A tryptophan on a helix, joined by a valine and a loop phenylalanine, forms a hydrophobic patch bordered by glutamates. This is the site on our target, a bacterial HicB-like antitoxin domain-containing protein, and the binder is a nanobody.

Target: MKFIYPAVFKKKTDGGYAAYFPDLEFCEASGETLDDAIDNANEAARTWITVELEEDEPILPHVSDPEDILLAEDELIRNISVNIRFYEGWDE

Starting nanobody: QLQLVESGGGLVQAGGSLRLSCTASGSYRRIGWFRQGPGKEREFVAYINSAGSSTYYADSVKGRFTISRDNAKNTLYLQMNSLKSEDTAVYYCAASVYGYSYSLVWGKGTRVTVSS

The predicted pose of the binder on its target:
Amino acid sequence: MKFIYPAVFKKKTDGGYAAYFPDLEFCEASGETLDDAIDNANEAARTWITVELEEDEPILPHVSDPEDILLAEDELIRNISVNIRFYEGWDE
Amino acid sequence: QLQLVESGGGLVQAGGSLRLSCTASGSYRRIGWFRQGPGKEREFVAYINSAGSSTYYADSVKGRFTISRDNAKNTLYLQMNSLKSEDTAVYYCAASVYGYSYSLVWGKGTRVTVSS
Repeated sequence: MKFIYPAVFKKKTDGGYAAYFPDLEFCEASGETLDDAIDNANEAARTWITVELEEDEPILPHVSDPEDILLAEDELIRNISVNIRFYEGWDE
Repeated sequence: QLQLVESGGGLVQAGGSLRLSCTASGSYRRIGWFRQGPGKEREFVAYINSAGSSTYYADSVKGRFTISRDNAKNTLYLQMNSLKSEDTAVYYCAASVYGYSYSLVWGKGTRVTVSS
């Protein structure tokens, strides 16, 4: 099943990137390049959603419209697509 | 209304250990720790799910910090080992709650100072 959430990336003064998800509390990532930060944000979101799906009654957050997210001058936004297979590893 | 009360902060030498506690007065879905060092923005440290079975850590603390819960006491713990001066911060317990909002409820924080 495919899940998409926007992530905000902020360029750090040391050349790396920090990322957070407006809709996923606790979900943060970073990387030395934008590509690294995007990959790490994908893994962080995949883990976040997997942990939520382990609840008896999962509640996935609302997906914000990227156009409604206020960005600072040094920020950019990307939709992060996560693909999760519900039964893989659960039928052990 | 959910309230979170942290305790266990203090002064500790580098290389030492400290355990933080957070007692919750209500229900939540996901709970964890953030910290804010002097002159820095608040940063994520760790979270744990409501069952206590799944954990996630920031890279900067992975392998040194352990998050856990005691559901009978409605208490969250953060075991901090091999402390470094960079771990000096106010540590905040935070939780997401059920309902229409995904905003976090925050504790008042507990101060940890790691001296060299």

Every structure here is modelled, and every effect comes from a computed assessment of the interface rather than a measurement. Residues are numbered sequentially, not by an antibody scheme. Each step makes substitutions in the parent, the best nanobody so far, and is compared with it. The parent changes only when a variant ranks better.

## Step 1: Tyr56

Binder Tyr56 rests against target Thr47. With so many glutamates about, what do we expect from tyrosine 56 to arginine?

Prediction: The variant ranks worse, and its placement on the target is uncertain. The ring's packing probably matters more here than added charge.

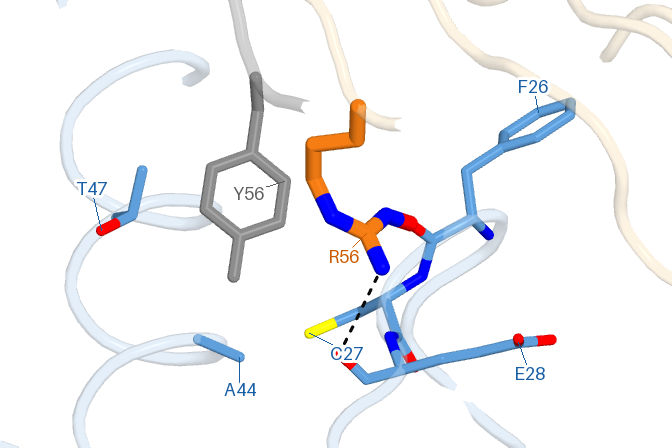
Tyrosine 56 to arginine near target Glu28, Ala44 and Thr47, with the old side chain gray, the new one orange and target residues blue. In every panel, a dashed line is a polar contact in that particular model; a bond that most other predictions lack is treated as absent in the text.

## Step 2: Ser50

Binder Ser50 hydrogen-bonds to target Glu55. What does serine 50 to aspartate do?

Prediction: It is expected to reduce affinity. No reliable complex emerges, but aspartate would trade a hydrogen-bond donor for a charge that repels the glutamate.

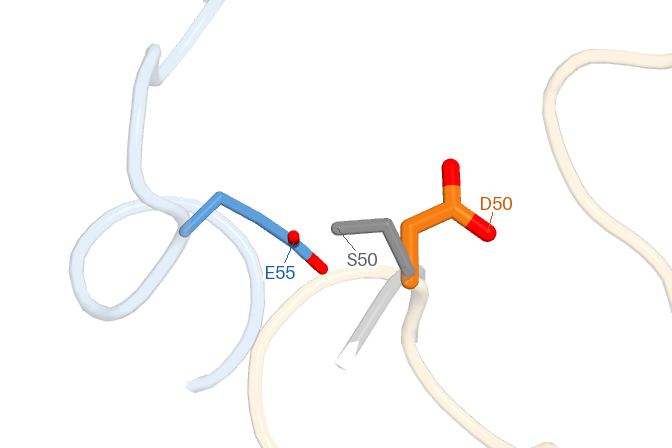
Serine 50 to aspartate beside target Glu55.

## Step 3: Arg29 and Leu104

Binder Arg29 forms a salt bridge with target Glu52, hydrogen-bonds to the Glu57 backbone and leans on Ile59. Binder Leu104 covers target Glu25 and Phe26. How does arginine 29 to isoleucine fare with leucine 104 to histidine?

Prediction: The pair is computed to be unfavorable, with no dependable geometry. Isoleucine cannot make arginine's polar bonds, though either substitution could be responsible.

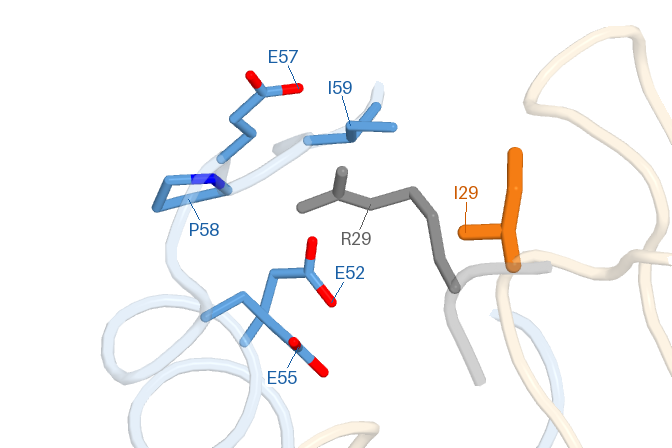
Arginine 29 to isoleucine near target Glu52, Glu57 and Ile59.

## Step 4: Arg29 and Tyr102

Binder Arg29 pairs with target Glu52, while binder Tyr102 touches target Pro61. What if we combine arginine 29 to serine with tyrosine 102 to arginine?

Prediction: This is predicted to diminish binding. The new contacts are uncertain, but net charge is unchanged, which suggests that where a charge sits matters.

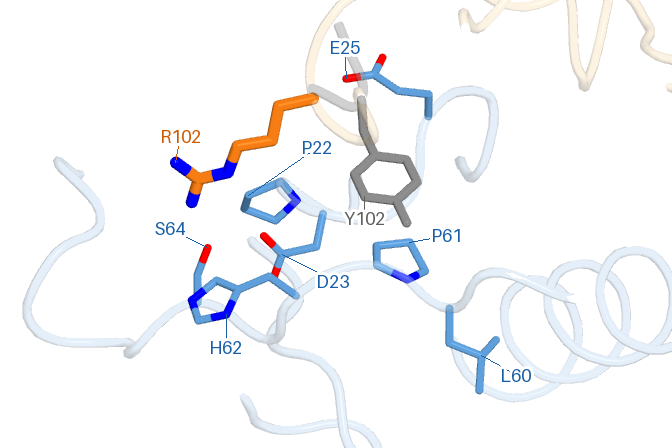
Tyrosine 102 to arginine, overlaid on the parent's pose near target Asp23, Glu25 and Pro61.

## Step 5: Ala51 and Ser54

Binder Ala51 has no steady partner, and binder Ser54 touches target Val51 and hydrogen-bonds to Glu54. What follows from alanine 51 to serine plus serine 54 to leucine?

Prediction: The pair is expected to enhance affinity and is carried forward. Binder Leu54 lies against target Val51 and Glu54, and binder Tyr56 now reaches target Ala44. Binder Ser51 makes no lasting contact, so leucine's larger nonpolar surface is a plausible cause, though not an isolated one.

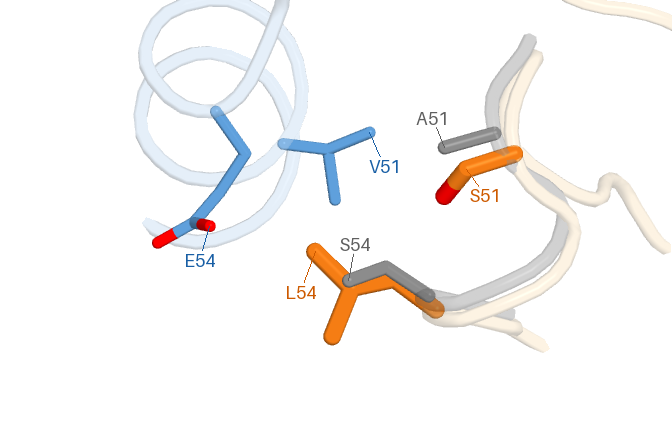
Serine 54 to leucine and alanine 51 to serine, with target Val51 and Glu54.

## Step 6: Arg30 and Ser50

Binder Arg30 lies across target Phe26, Trp48 and Val51, bonding to the Trp48 backbone and forming a salt bridge with Glu52. Binder Ser50 bonds to target Glu55. What about arginine 30 to leucine with serine 50 to arginine?

Prediction: The design ranks far worse and cannot be placed reliably. Leucine could supply packing but neither polar bond, and the bulky new arginine may add to the cost.

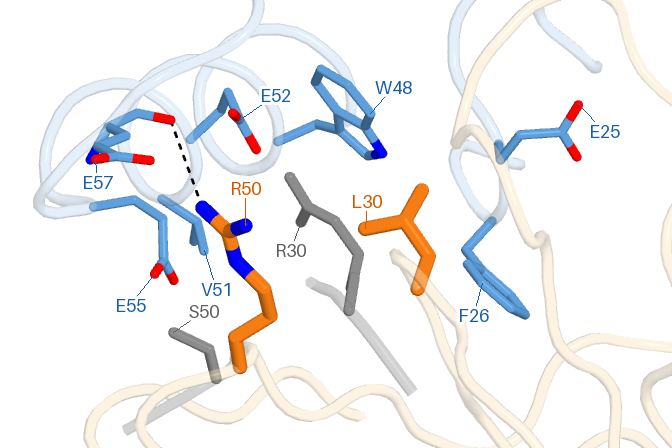
Arginine 30 to leucine and serine 50 to arginine near target Trp48, Glu52 and Glu55.

## Step 7: Arg30 and Ala95

Binder Arg30 spans the hydrophobic patch, where binder Ala95 grazes target Phe26. How does the patch receive arginine 30 to methionine and alanine 95 to leucine?

Prediction: They are computed to be strongly unfavorable, leaving the pose unresolved. Methionine is flexible but uncharged, and leucine may crowd its neighbors.

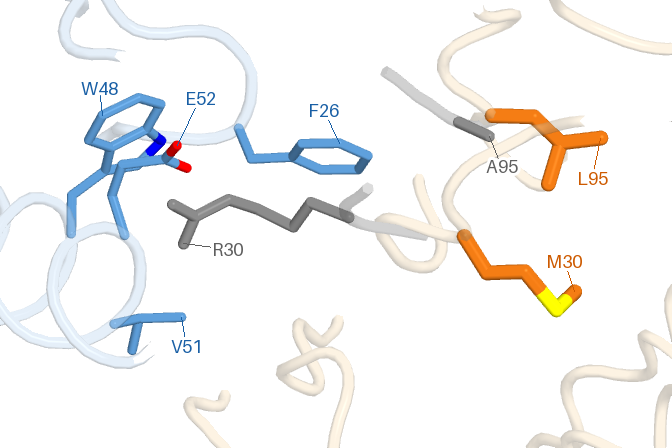
Arginine 30 to methionine and alanine 95 to leucine, overlaid on the parent's pose by target Phe26, Trp48 and Glu52.

## Step 8: Arg29

Binder Arg29 engages target Glu52, Glu57 and Ile59. What happens with arginine 29 to tyrosine alone?

Prediction: It is expected to reduce affinity sharply. There is no trustworthy pose, but a neutral ring presumably cannot replace the salt bridge.

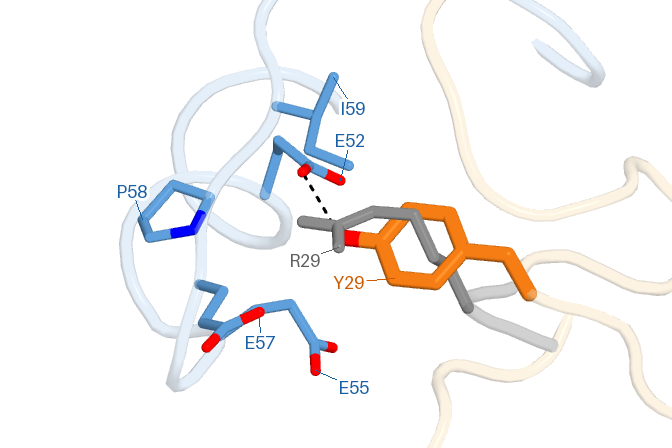
Arginine 29 to tyrosine near target Glu52, Glu57 and Ile59.

## Step 9: Gly32 and Tyr56

Binder Gly32 brushes target Phe26, and binder Tyr56 sits on target Ala44 and Thr47. Where do glycine 32 to proline and tyrosine 56 to valine take us?

Prediction: The variant ranks far worse, and its contacts cannot be read. Proline may distort the nanobody's strand, and valine may fall short of the target helix.

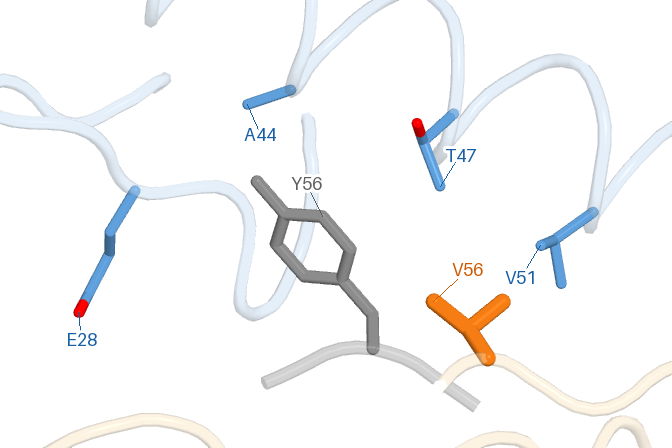
Tyrosine 56 to valine near target Ala44 and Thr47.

## Step 10: Asn49 and Gly99

Binder Asn49 meets target Val51, while binder Gly99 skims target Ile59. What comes of asparagine 49 to serine with glycine 99 to proline?

Prediction: Together they are predicted to boost binding, and both join the parent. Their contacts stay much the same, but binder Tyr47 gains a hydrogen bond to the target Trp48 backbone. Serine may make room for it, or proline may steady its own loop.

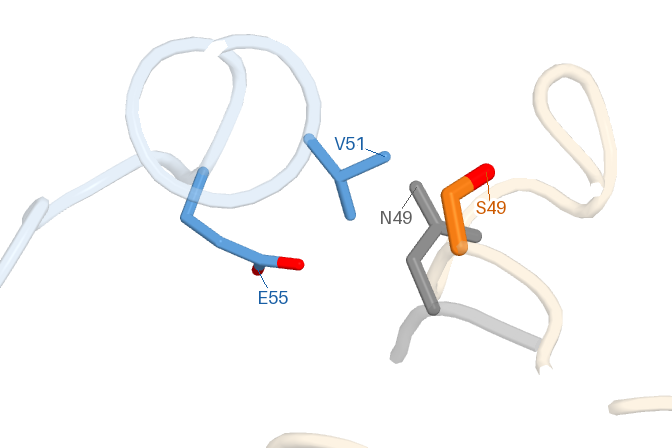
Asparagine 49 to serine near target Val51 and Glu55.

## Step 11: Arg29 and Arg30

Both of these binder arginines form salt bridges with target Glu52. What is the effect of arginine 29 to tyrosine with arginine 30 to leucine?

Prediction: The combination is computed to be highly unfavorable. No convincing complex forms, plausibly because the glutamate loses both partners.

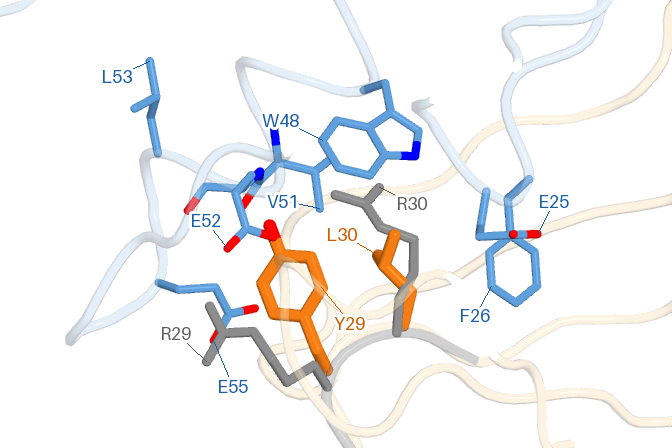
Arginine 29 to tyrosine and arginine 30 to leucine, overlaid on the parent's pose near target Phe26, Trp48 and Glu52.

## Step 12: Tyr100

Binder Tyr100 has no consistent contact with the target. What should tyrosine 100 to glycine do?

Prediction: This variant ranks better and becomes the parent. The glycine backbone hydrogen-bonds to target Glu25, which binder Ser96 now also touches and bonds to, and binder Arg29 settles against target Glu55. Losing the ring probably lets the loop approach more closely.

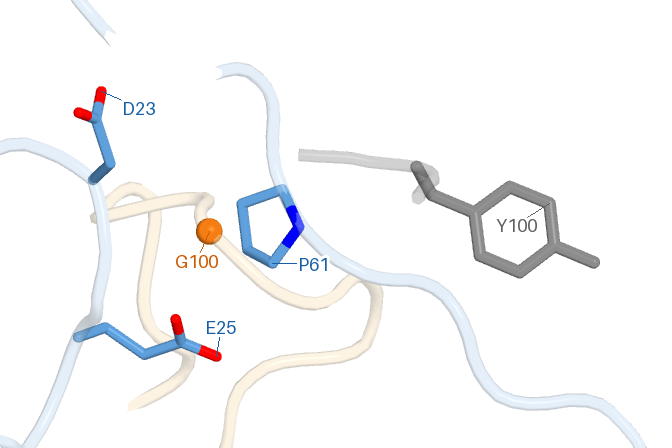
Tyrosine 100 to glycine near target Asp23, Glu25 and Pro61, with the old binder laid onto the new pose.

## Step 13: Leu54

Binder Leu54 now covers target Thr50, Val51 and Glu54. How does leucine 54 to glycine compare?

Prediction: It is expected to reduce affinity. Glycine hardly reaches target Val51, binder Tyr47 loses its hydrogen bond, and binder Arg29 and Ser49 lose some packing. Binder Ser49 and Ser51 gain bonds to target Glu55, and binder Glu41 pairs with target Lys10, but these apparently do not compensate.

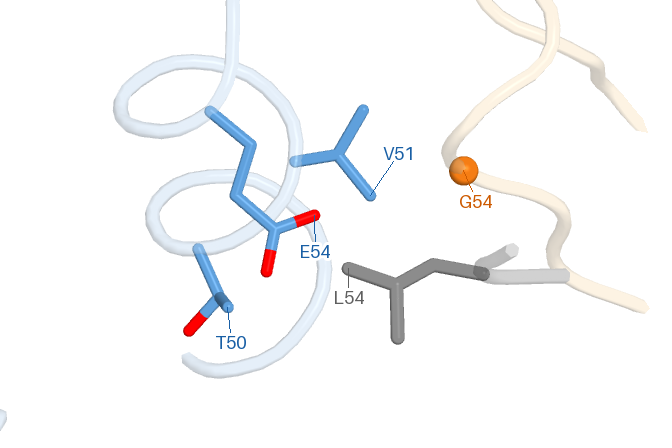
Leucine 54 to glycine by target Thr50, Val51 and Glu54.

## Step 14: Ser50 and Leu54

Binder Ser50 bonds to target Glu55, just beyond the helix that binder Leu54 covers. What if serine 50 to glycine accompanies leucine 54 to glycine?

Prediction: The pair ranks worse. Both glycines make only faint contact. Binder Ser49 and Ser51 bond to target Glu55, and binder Phe44 to target Glu28, but both arginines lose some packing and binder Tyr47 its hydrogen bond. A looser fit is the likely cost.

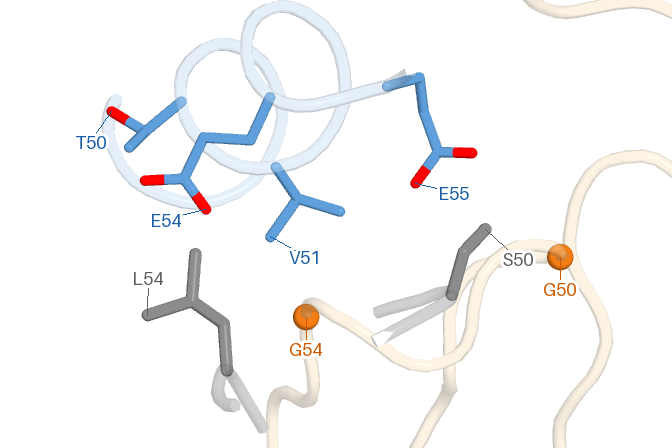
Serine 50 to glycine and leucine 54 to glycine near target Val51, Glu54 and Glu55.

## Step 15: Ile31 and Ser50

Binder Ile31 only just reaches target Phe26, and binder Ser50 holds target Glu55. What do isoleucine 31 to methionine and serine 50 to glycine bring?

Prediction: They are predicted to diminish binding greatly. Methionine's contact stays marginal, and glycine bonds to the glutamate through its backbone. Binder Tyr47 and Ser53 lose hydrogen bonds, and binder Ser49 leaves target Val51. These shifts do not fully explain so large a drop.

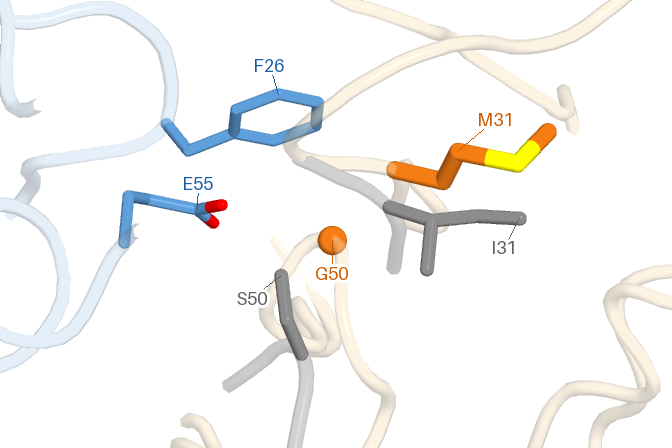
Isoleucine 31 to methionine and serine 50 to glycine, with target Phe26 and Glu55.

## Step 16: Ser53

Binder Ser53 hydrogen-bonds to target Glu54. What does serine 53 to arginine change?

Prediction: The design ranks about the same, so the parent stays. Arginine merely grazes the glutamate, and its charge seems to add little.

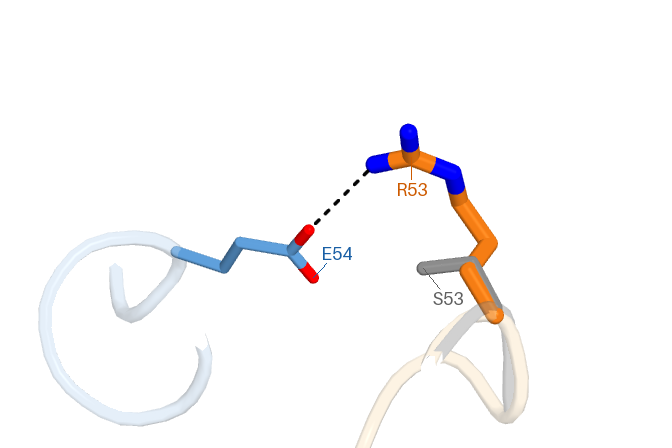
Serine 53 to arginine beside target Glu54.

## Step 17: Ser53 and Leu54

Binder Ser53 and Leu54 both meet target Glu54, and the leucine also covers target Thr50 and Val51. How does serine 53 to arginine behave alongside leucine 54 to glycine?

Prediction: The pair is computed to be unfavorable. Arginine bonds to the target Glu54 backbone and forms a salt bridge with Asp56, yet the losses of step 13 return. Since the arginine alone is neutral, the missing leucine is the likely cause.

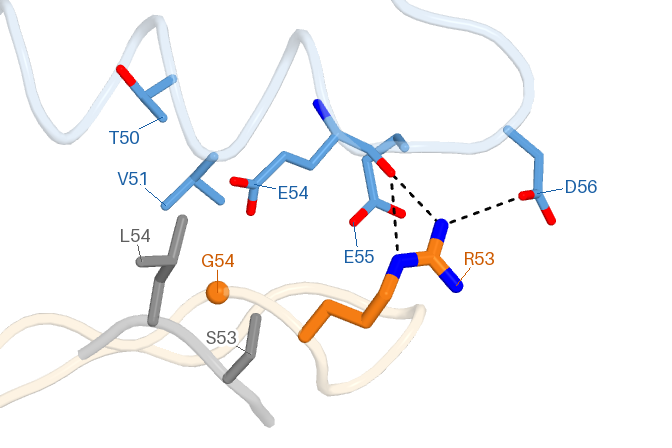
Serine 53 to arginine and leucine 54 to glycine near target Val51, Glu54 and Asp56.

## Step 18: Tyr98

Binder Tyr98 leans on target Ile59. What do we expect of tyrosine 98 to lysine?

Prediction: Expected affinity is essentially unchanged, and the parent is kept. Lysine brushes target Glu25, while binder Arg29 comes off target Glu55. The ring's contact appears dispensable.

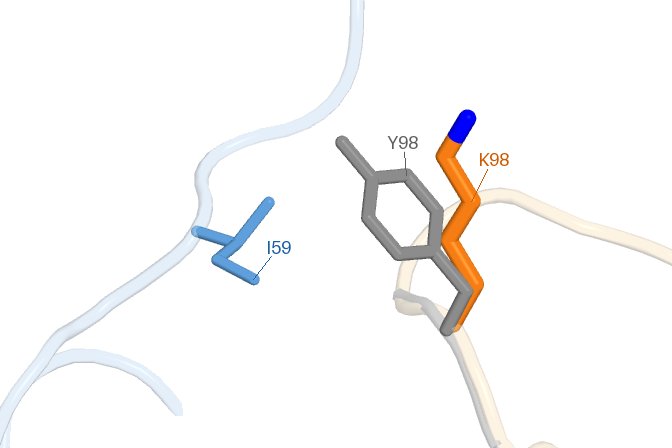
Tyrosine 98 to lysine near target Ile59.

## What the target wants

The best design comes from step 12: QLQLVESGGGLVQAGGSLRLSCTASGSYRRIGWFRQGPGKEREFVAYISSSGSLTYYADSVKGRFTISRDNAKNTLYLQMNSLKSEDTAVYYCAASVYPGSYSLVWGKGTRVTVSS

It carries asparagine 49 to serine, alanine 51 to serine, serine 54 to leucine, glycine 99 to proline and tyrosine 100 to glycine. It ranks far better than the start, and its interface is predicted with confidence.

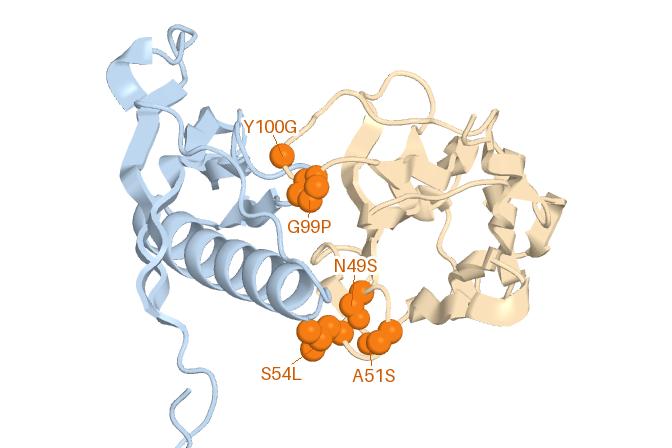
The final complex, with the target pale blue, the binder pale orange and side chains that differ from the start as orange spheres.

The predictions favor a binder that covers target Phe26, Trp48 and Val51 while offering hydrogen-bond donors to the surrounding glutamates. Binder Arg29 and Arg30 combine packing with salt bridges to target Glu52. Every variant lacking either ranks worse, although only position 29 is changed alone.

Along the target helix, the favored binder has tyrosines at 47 and 56, a sizable nonpolar residue at 54 and a small donor at 50. Its Pro99 and Gly100 sit in a loop that brings the backbone and Ser96 up to target Glu25. Binder positions 53 and 98 each tolerate a positive residue without gain.

The predictions argue against an acid at binder position 50, glycine at 54 and replacing the ring at 56, and they give no reason to add positive charge simply because the site is acidic.